Q: The target is ABC transporter G family member 3 (ABCG3) from Arabidopsis thaliana.

Target sequence: IAWKDLTVTMKGKRKYSDKVVKSSNGYAFPGTMTVIMGPAKSGKSTLLRALAGRLPPSAKMYGEVFVNGSKSHMPYGSYGFVERETQLIGSLTVREFLYYSALLQLPGFLFQKRSVVEDAIQAMSLSDYANKLIGGHCYMKGLRSGERRRVSIARELVMRPHILFIDEPLYHLDSVSALLMMVTLKKLASMGCTLVFTIYQSSTEVFGLFDRICLLSNGNTLFFGETLACLQHFSNAGFPCPI

Starting minibinder: SPEDLQRLAEKIIELTREVFRALLLAKMGDPETALRKIEDLERKLQELEDEIGKYSPEEAKRLQDEVEKLREWLEYIRKLIEFLLRE

This is the structural model for those sequences.
């Protein structure tokens, strides 16, 4: 996926539109992890949604988004989008939730839905949890936040997406869970899934796992490039990255 | 009692599973039977909600929240089954 001169405006309280993303350029290669980093209100979630075709009605996009060299919007089922917070069904086991999610999303693939579910379980390191209740409702202890986040991603994997967009995969995770999430996502990318996700901040260990970084501030792209080049760029400017 | 509230939670879990089994039945080609199962499950959910209502709101809040979530799923799945019946 690639984007060129991508600008997103939002309907403001005043007469003029507020530019949330300002002439951004970038790309994500197949099978890689591309990270959009920035502080709150940097435009990172807006950029992610623009790339996924998930902008709210109040937003307007200018510029171009290319998928495999085409300007067309991605077909339904060719990509996944994982929201920052995902509603899970605590009364189902992990396997049940993924299976019924597949049934709701993929009419006509009934026979194959079991294999896709098992693949998603294995891909997100959920095998030990597959027969456990997701939980989180009264009197039923359930999955911890890291496992719940991996279930939310696995739900999108049952669609077998070529590109997976994730809004803050590390949200509310402790440092150990966050590292395990990123290792899991890195492995997923190496198996052929293209990952694009947003991150507010990262530890040194997590930062080293990213293939490419799109650094945003106030809607402006301050840097786009490989992780090593990002470190070199800011060291040369006297502002070393926190690694 | 804590044991009674646990029993009610287990009933919510079983009802939830039955709702999704009705969805599966509809998808396998019998949406008429699935709709009748959904109607029976709606009645059972109302009976469960009435039983939960015998406890104080402080004791039963999480159960009531779960019943409301299940009611939303029942409504959604009912509409999906009704759509399948029109074809």
């Amino acid at each position: 996926i690639a984007w060129k001169d991508l600008t997103v405006t939002m309907k403001g309280k005043r007469k003029y539109s507020d530019k949330v993303v300002k002439s951004s350029n970038g790309y994500a290669f197949p099978g890689t992890m591309t990270v959009i980093m920035g502080p709150a209100k940097s435009g990172k979630s807006t950029l992610l949604r623009a790339l996924a075709g998930r902008l709210p009605p109040s937003a307007k996009m200018y510029g171009e988004v290319f998928v495999n060299g085409s300007k067309s919007h991605m077909p339904y089922g060719s990509y996944g989008f994982v929201e920052r917070e995902t509603q899970l069904i605590g009364s189902l086991t992990v396997r049940e939730f993924l299976y019924y999610s597949a049934l709701l999303q993929l009419p006509g693939f009934l026979f194959q839905k079991r294999s896709v579910v098992e693949d998603a379980i294995q891909a997100m390191s959920l095998s030990d949890y597959a027969n456990k209740l997701i939980g989180g409702h009264c009197y039923m202890k359930g999955l911890r936040s890291g496992e719940r986040r991996r279930v939310s991603i696995a739900r999108e994997l049952v669609m077998r997406p070529h590109i997976l967009f994730i809004d803050e995969p590390l949200y509310h995770l402790d440092s150990v869970s966050a590292l395990l999430m990123m290792v899991t996502l890195k492995k997923l990318a190496s198996m052929g899934c293209t990952l694009v996700f947003t991150i507010y901040q990262s530890s040194t260990e997590v930062f080293g796992l990213f293939d490419r970084i799109c650094l945003l501030s106030n809607g402006n792209t301050l840097f786009f490039g490989e992780t090593l080049a990002c470190l070199q760029h800011f060291s040369n400017a006297g502002f070393p990255c926190p690694i | 009692s804590p044991e009674d509230l646990q029993r009610l939670a287990e009933k919510i879990i079983e009802l939830t599973r039955e709702v999704f089994r009705a969805l599966l039945l509809a998808k396998m080609g019998d949406p008429e039977t699935a709709l009748r199962k959904i109607e029976d499950l709606e009645r059972k959910l109302q009976e469960l909600e009435d039983e939960i209502g015998k406890y104080s709101p402080e004791e039963a809040k999480r159960l009531q929240d779960e019943v409301e979530k299940l009611r939303e799923w029942l409504e959604y799945i009912r509409k999906l089954i009704e759509f399948l019946l029109r074809e």

All structures and binding effects here are computed, and would need experiments to confirm them.

Binder Leu23 rests against target Leu104, while binder Met28 has no lasting target contact. How does L23F+M28Q affect the favourability of binding?

A: It is predicted to go up slightly, and this variant becomes the running best. Phe23 reaches both Leu103 and Leu104 of the target, Gln28 meets target Leu110, and binder Leu24 gains target Tyr99. Fuller coverage of these leucines may help, though neither substitution can be credited alone.

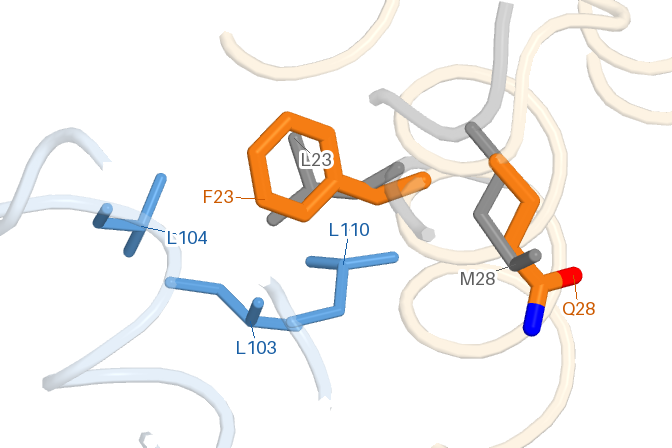
L23F+M28Q, with old side chains in gray, new ones in orange, and target Leu103, Leu104 and Leu110 in blue. Only one of the repeated predictions is pictured each time, with dashes for its possible hydrogen bonds; the text goes by what most predictions agree on, which may be fewer bonds.

Q: Binder Phe23 now spans two target leucines, and Lys69 has no regular partner on the target. What does F23L+K69L do to the interaction?

A: It loosens the modelled interaction, so the running best stands. Leu23 retains only target Leu104, and Leu69 finds no partner. The smaller side chain's loss of target Leu103 may contribute.

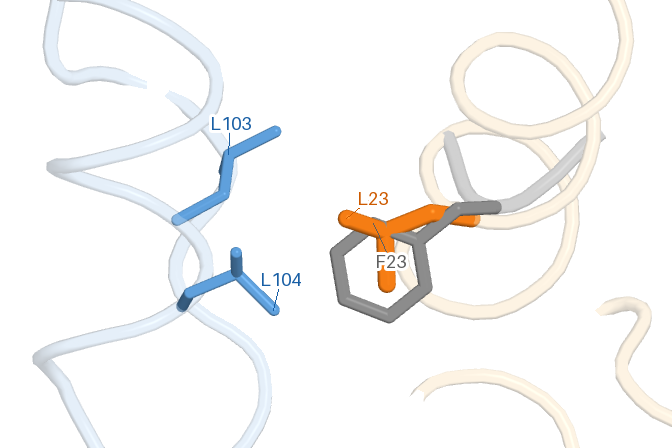
F23L beside target Leu103 and Leu104.

Q: Binder Leu25 lies off the interface. With the same reversal at Phe23, does F23L+L25E leave the target bound more firmly than the running best does?

A: No, slightly less firmly in the prediction, and it is dropped. Leu23 again loses target Leu103, and Glu25 stays off the interface. A new hydrogen bond from binder Gln6 to the backbone of target Tyr139 apparently does not compensate.

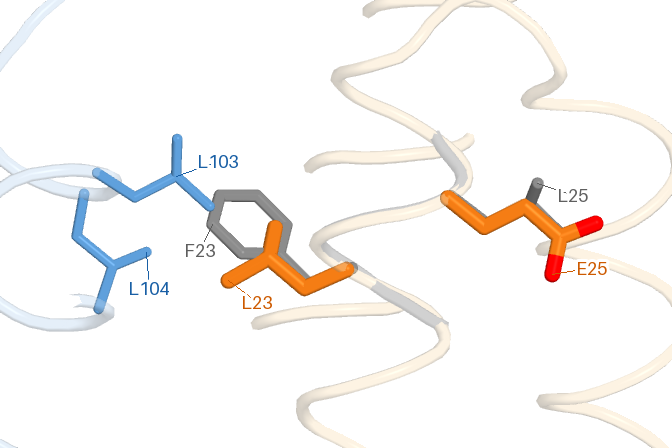
F23L+L25E, with target Leu103 and Leu104.

Q: Binder Arg21 grazes target Tyr100. Is complex formation favoured or disfavoured by R21E+F23L?

A: Neither; it is computed to be about the same, and the running best stays. Glu21 still grazes Tyr100, and here Leu23 reaches both target leucines. Binder Ile12, Thr16 and Gln28 gain target His137, Leu92 and Phe111 respectively, while binder Glu59 and Leu63 lose contacts with target Tyr139. These shifts may cancel out.

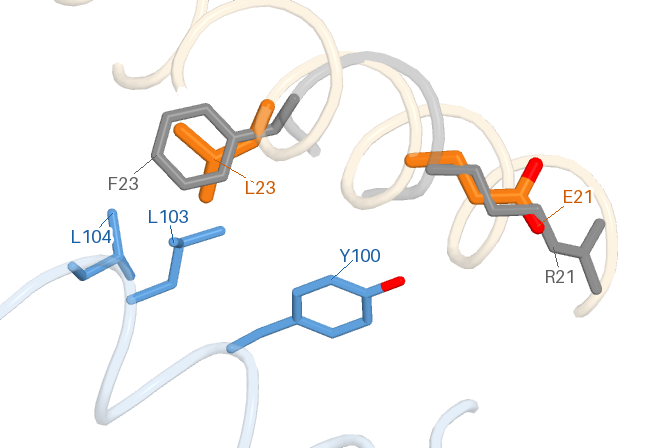
R21E+F23L near target Tyr100, Leu103 and Leu104.

Q: Binder Tyr76 brushes target Leu104, one of Phe23's partners. Tell me plainly whether F23L+Y76L helps or harms binding.

A: It harms predicted binding and is set aside. Leu23 loses target Leu103, and Leu76 makes no consistent contact. Removing two aromatic rings probably leaves this hydrophobic patch less covered.

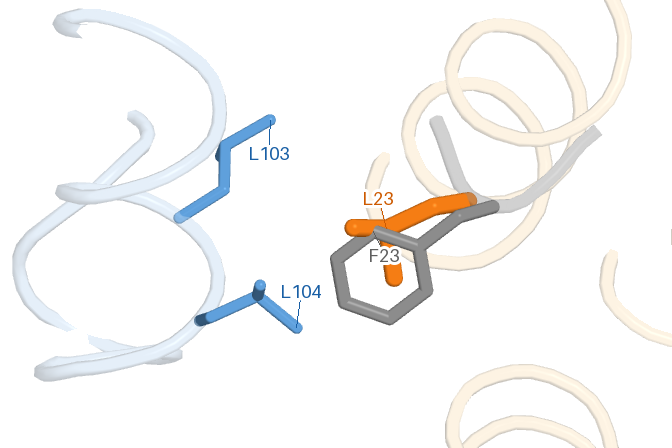
F23L next to target Leu103 and Leu104.

Q: Arg62, on the binder's third helix, lies against target Cys138. How does R62E affect the favourability of binding?

A: It goes up in the model, making this the running best. Glu62 sits against target His137. Binder Gln6 replaces Glu59 in hydrogen bonding to the backbone of target Tyr139. Binder Ile12 and Thr16 gain target Met140 and Leu92 respectively, although binder Leu63 leaves Cys138. As a lone substitution, R62E earns the credit; perhaps the long, positively charged arginine keeps this target loop from settling against the binder.

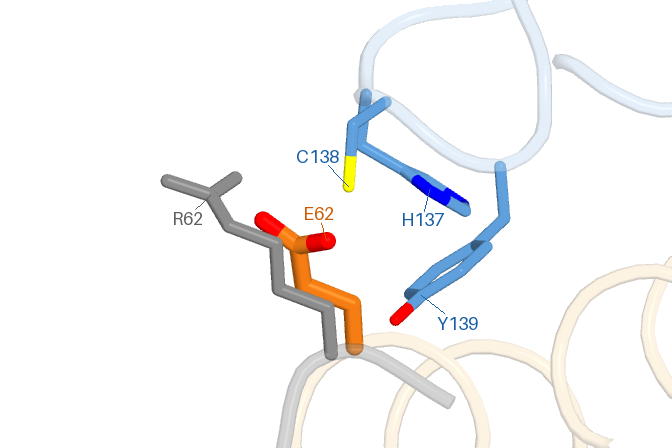
R62E beside target His137, Cys138 and Tyr139.

Q: Binder Glu59 now only skims target Tyr139, Glu62 meets target His137, and Phe23 covers its leucine pair. What does F23L+E59Y+E62R do to the interaction?

A: It is expected to loosen it, and is not kept. Tyr59 makes a backbone hydrogen bond with target Tyr139, which Arg62 also touches, but Leu23 loses target Leu103. Despite some gains elsewhere, binder Gln6 and Ala9 lose contacts with Tyr139, and Ile12 with target Met140. The first helix's reduced contact with that loop may matter.

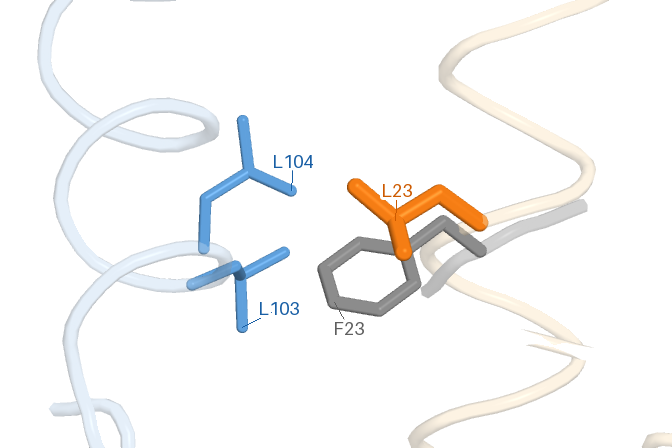
The F23L substitution, with target Leu103 and Leu104.

Q: Unlike Phe23 and Glu62, binder Lys69 still lacks a target partner. Does F23L+E62R+K69E hold the target more firmly than the running best?

A: No, less firmly by prediction, so nothing carries forward. Leu23 keeps both leucines, and Glu69 only brushes target Gln87 and Leu88. Binder Gln6, Ala9 and Ile12 lose the same loop contacts, which suggests a cost from restoring Arg62.

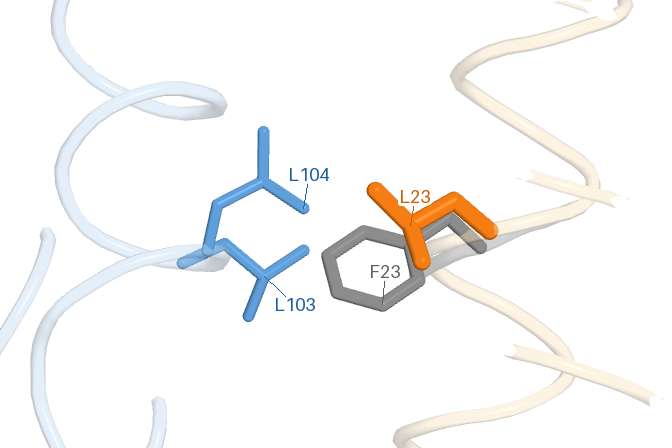
F23L shown against target Leu103 and Leu104.

Q: Binder Tyr76 has only glancing contact with target Leu104. With those same reversals at 23 and 62, is complex formation favoured or disfavoured by F23L+E62R+Y76W?

A: Strongly disfavoured in the model, and the variant is discarded. Trp76 does settle on Leu104, Leu23 keeps both leucines, and Arg62 returns to target Cys138. However, binder Ile12 and Glu66 lose target Met140, and Thr16 loses target Leu92. The bulky tryptophan might shift the binder, but its effect is not isolated.

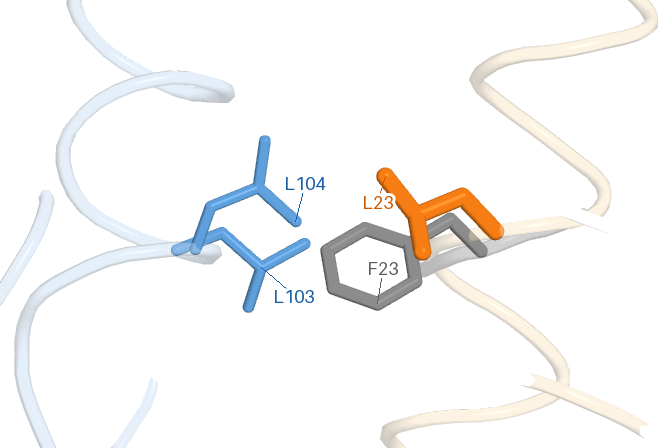
F23L alongside target Leu103 and Leu104.

Q: On the binder, Glu59 skims target Tyr139, Glu62 touches target His137, and Phe83 is off the interface. Does E59R+E62Y+F83E help or harm binding?

A: It helps predicted binding slightly, and all three substitutions enter the running best. Tyr62 lies across target His137, Cys138 and Tyr139, while Arg59 still only skims Tyr139 and Glu83 stays clear. A broad ring covering the loop is a plausible reason, though the charge changes could contribute.

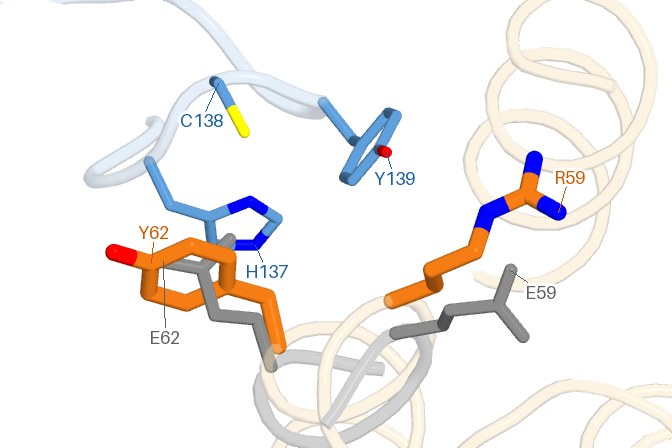
E59R+E62Y near target His137, Cys138 and Tyr139.

Q: Neither Glu14 nor Lys44 of the binder engages the target. How does E14R+K44E affect the favourability of binding?

A: It is essentially unaffected in the prediction, so the running best remains. Neither new side chain engages the target, which may explain the tolerance. Binder Gln6 and Tyr62 lose packing with target Tyr139, and Glu66 its hydrogen bond to target His137, without evident cost.

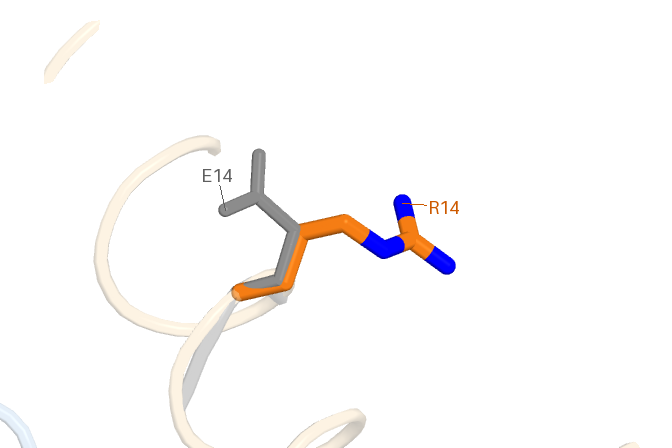
E14R, with no target residue near enough to draw.

Q: Binder Leu24 nestles against target Leu103 and Leu110. What does L24I do to the interaction?

A: It loosens the computed interaction greatly, so Leu24 stays. Ile24 keeps Leu110 but loses Leu103. Binder Arg17, Phe20 and Phe23 gain contacts, yet Gln6 and Ile12 part from target Tyr139 and Met140. Isoleucine branches closer to the backbone than leucine, which may alter how the whole first helix sits.

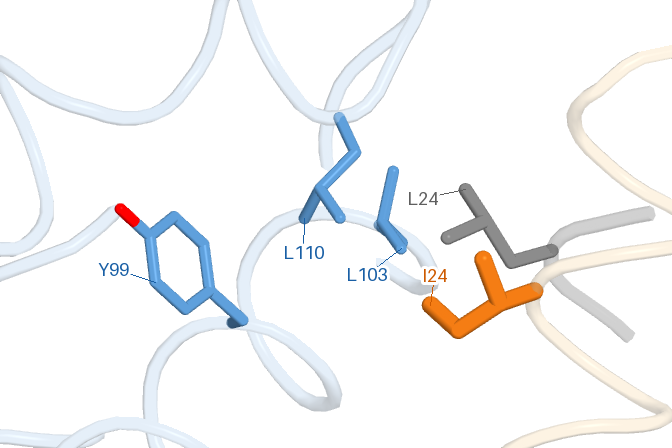
L24I among target Tyr99, Leu103 and Leu110.

Q: Thr33, on the binder's second helix, has no stable target contact. Does T33E leave the target bound more firmly?

A: No, about as firmly in the model, and it is not adopted. Glu33 also stays clear of the target. Binder Leu24 loses target Leu103 here too, so that loss alone probably cannot explain the L24I result.

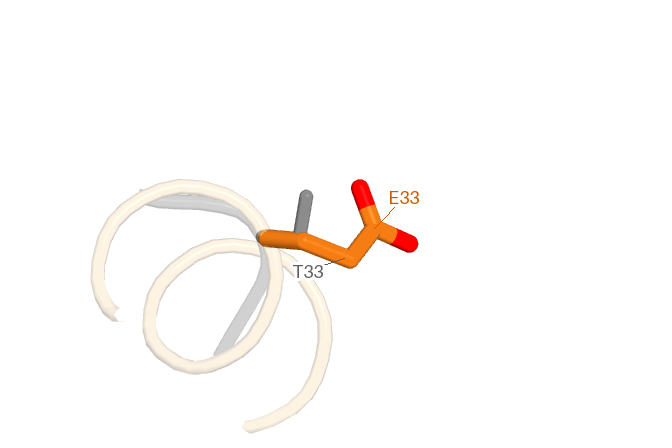
T33E, with no target residue close enough to show.

Q: Binder Leu45 and Glu58 both sit outside the interface. Is complex formation favoured or disfavoured by L45I+E58L?

A: Neither, by prediction, and the running best is unchanged. Both replacements remain outside the interface, which probably explains it, although binder Tyr62 slips off target Tyr139.

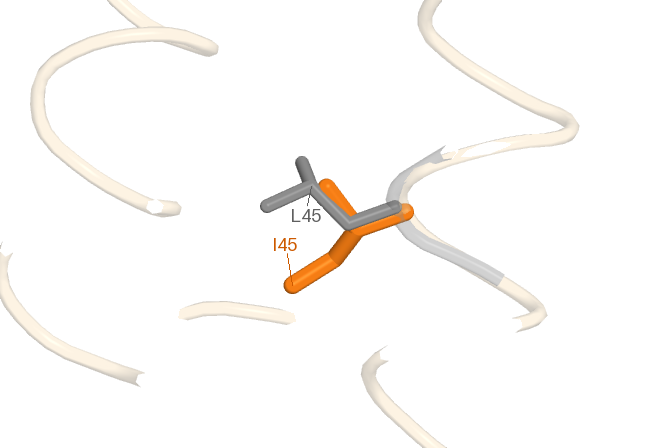
L45I, with no target residue in drawing range.

Q: Binder Leu80 lightly touches target Leu104, whereas Leu45 has no target partner. Does L45I+L80I help or harm binding?

A: It harms modelled binding and is rejected. Ile45 stays clear, and Ile80 still grazes Leu104. Binder Leu24 and Lys27 lose target Leu103, and Gln6 loses packing with target Tyr139, though Lys27 and Tyr76 gain target Phe111 and Leu104 respectively. Since L45I is tolerated alongside E58L, suspicion falls on L80I, perhaps through altered helix packing.

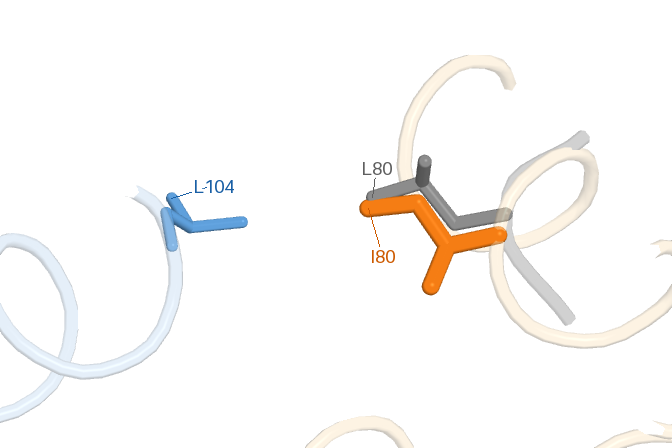
L80I beside target Leu104.

Q: Which design is best overall?

A: The one carrying L23F+M28Q+E59R+R62Y+F83E relative to the start. It is predicted to bind far better than the starting design, with moderate confidence in the modelled interface.

Final sequence: SPEDLQRLAEKIIELTREVFRAFLLAKQGDPETALRKIEDLERKLQELEDEIGKYSPERAKYLQDEVEKLREWLEYIRKLIEELLRE

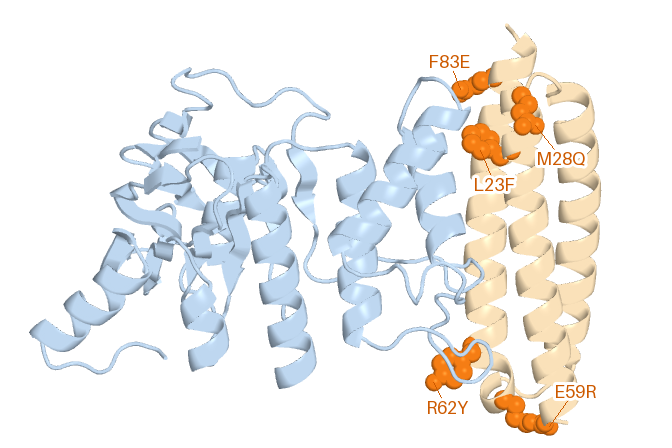
The final complex, with the target in pale blue, the binder in pale orange, and side chains that differ from the start as orange spheres.

Q: What does this target want from a binder?

A: The predictions favour broad hydrophobic coverage by the binder's first and third helices. Aromatic Phe23 covers target Leu103 and Leu104, and Leu24 fits against target Leu103 and Leu110. Binder Phe20 and Trp73 surround target Ile89, Ile13 and Thr16 meet target Ser91, and Arg17 forms a salt bridge with target Glu96. These five are never varied, so their importance is inferred from contacts.

At the target loop from His137 to Met140, the predictions favour tyrosine or glutamate at binder position 62, supported by binder Gln6, Ala9, Ile12 and Glu66. They argue against Arg62 and especially Ile24 and, less certainly because other substitutions accompany them, against Leu23, Leu76, Trp76, Ile80 and replacing Lys69. Charge changes away from the interface, at binder positions 14, 33 and 44, make little predicted difference.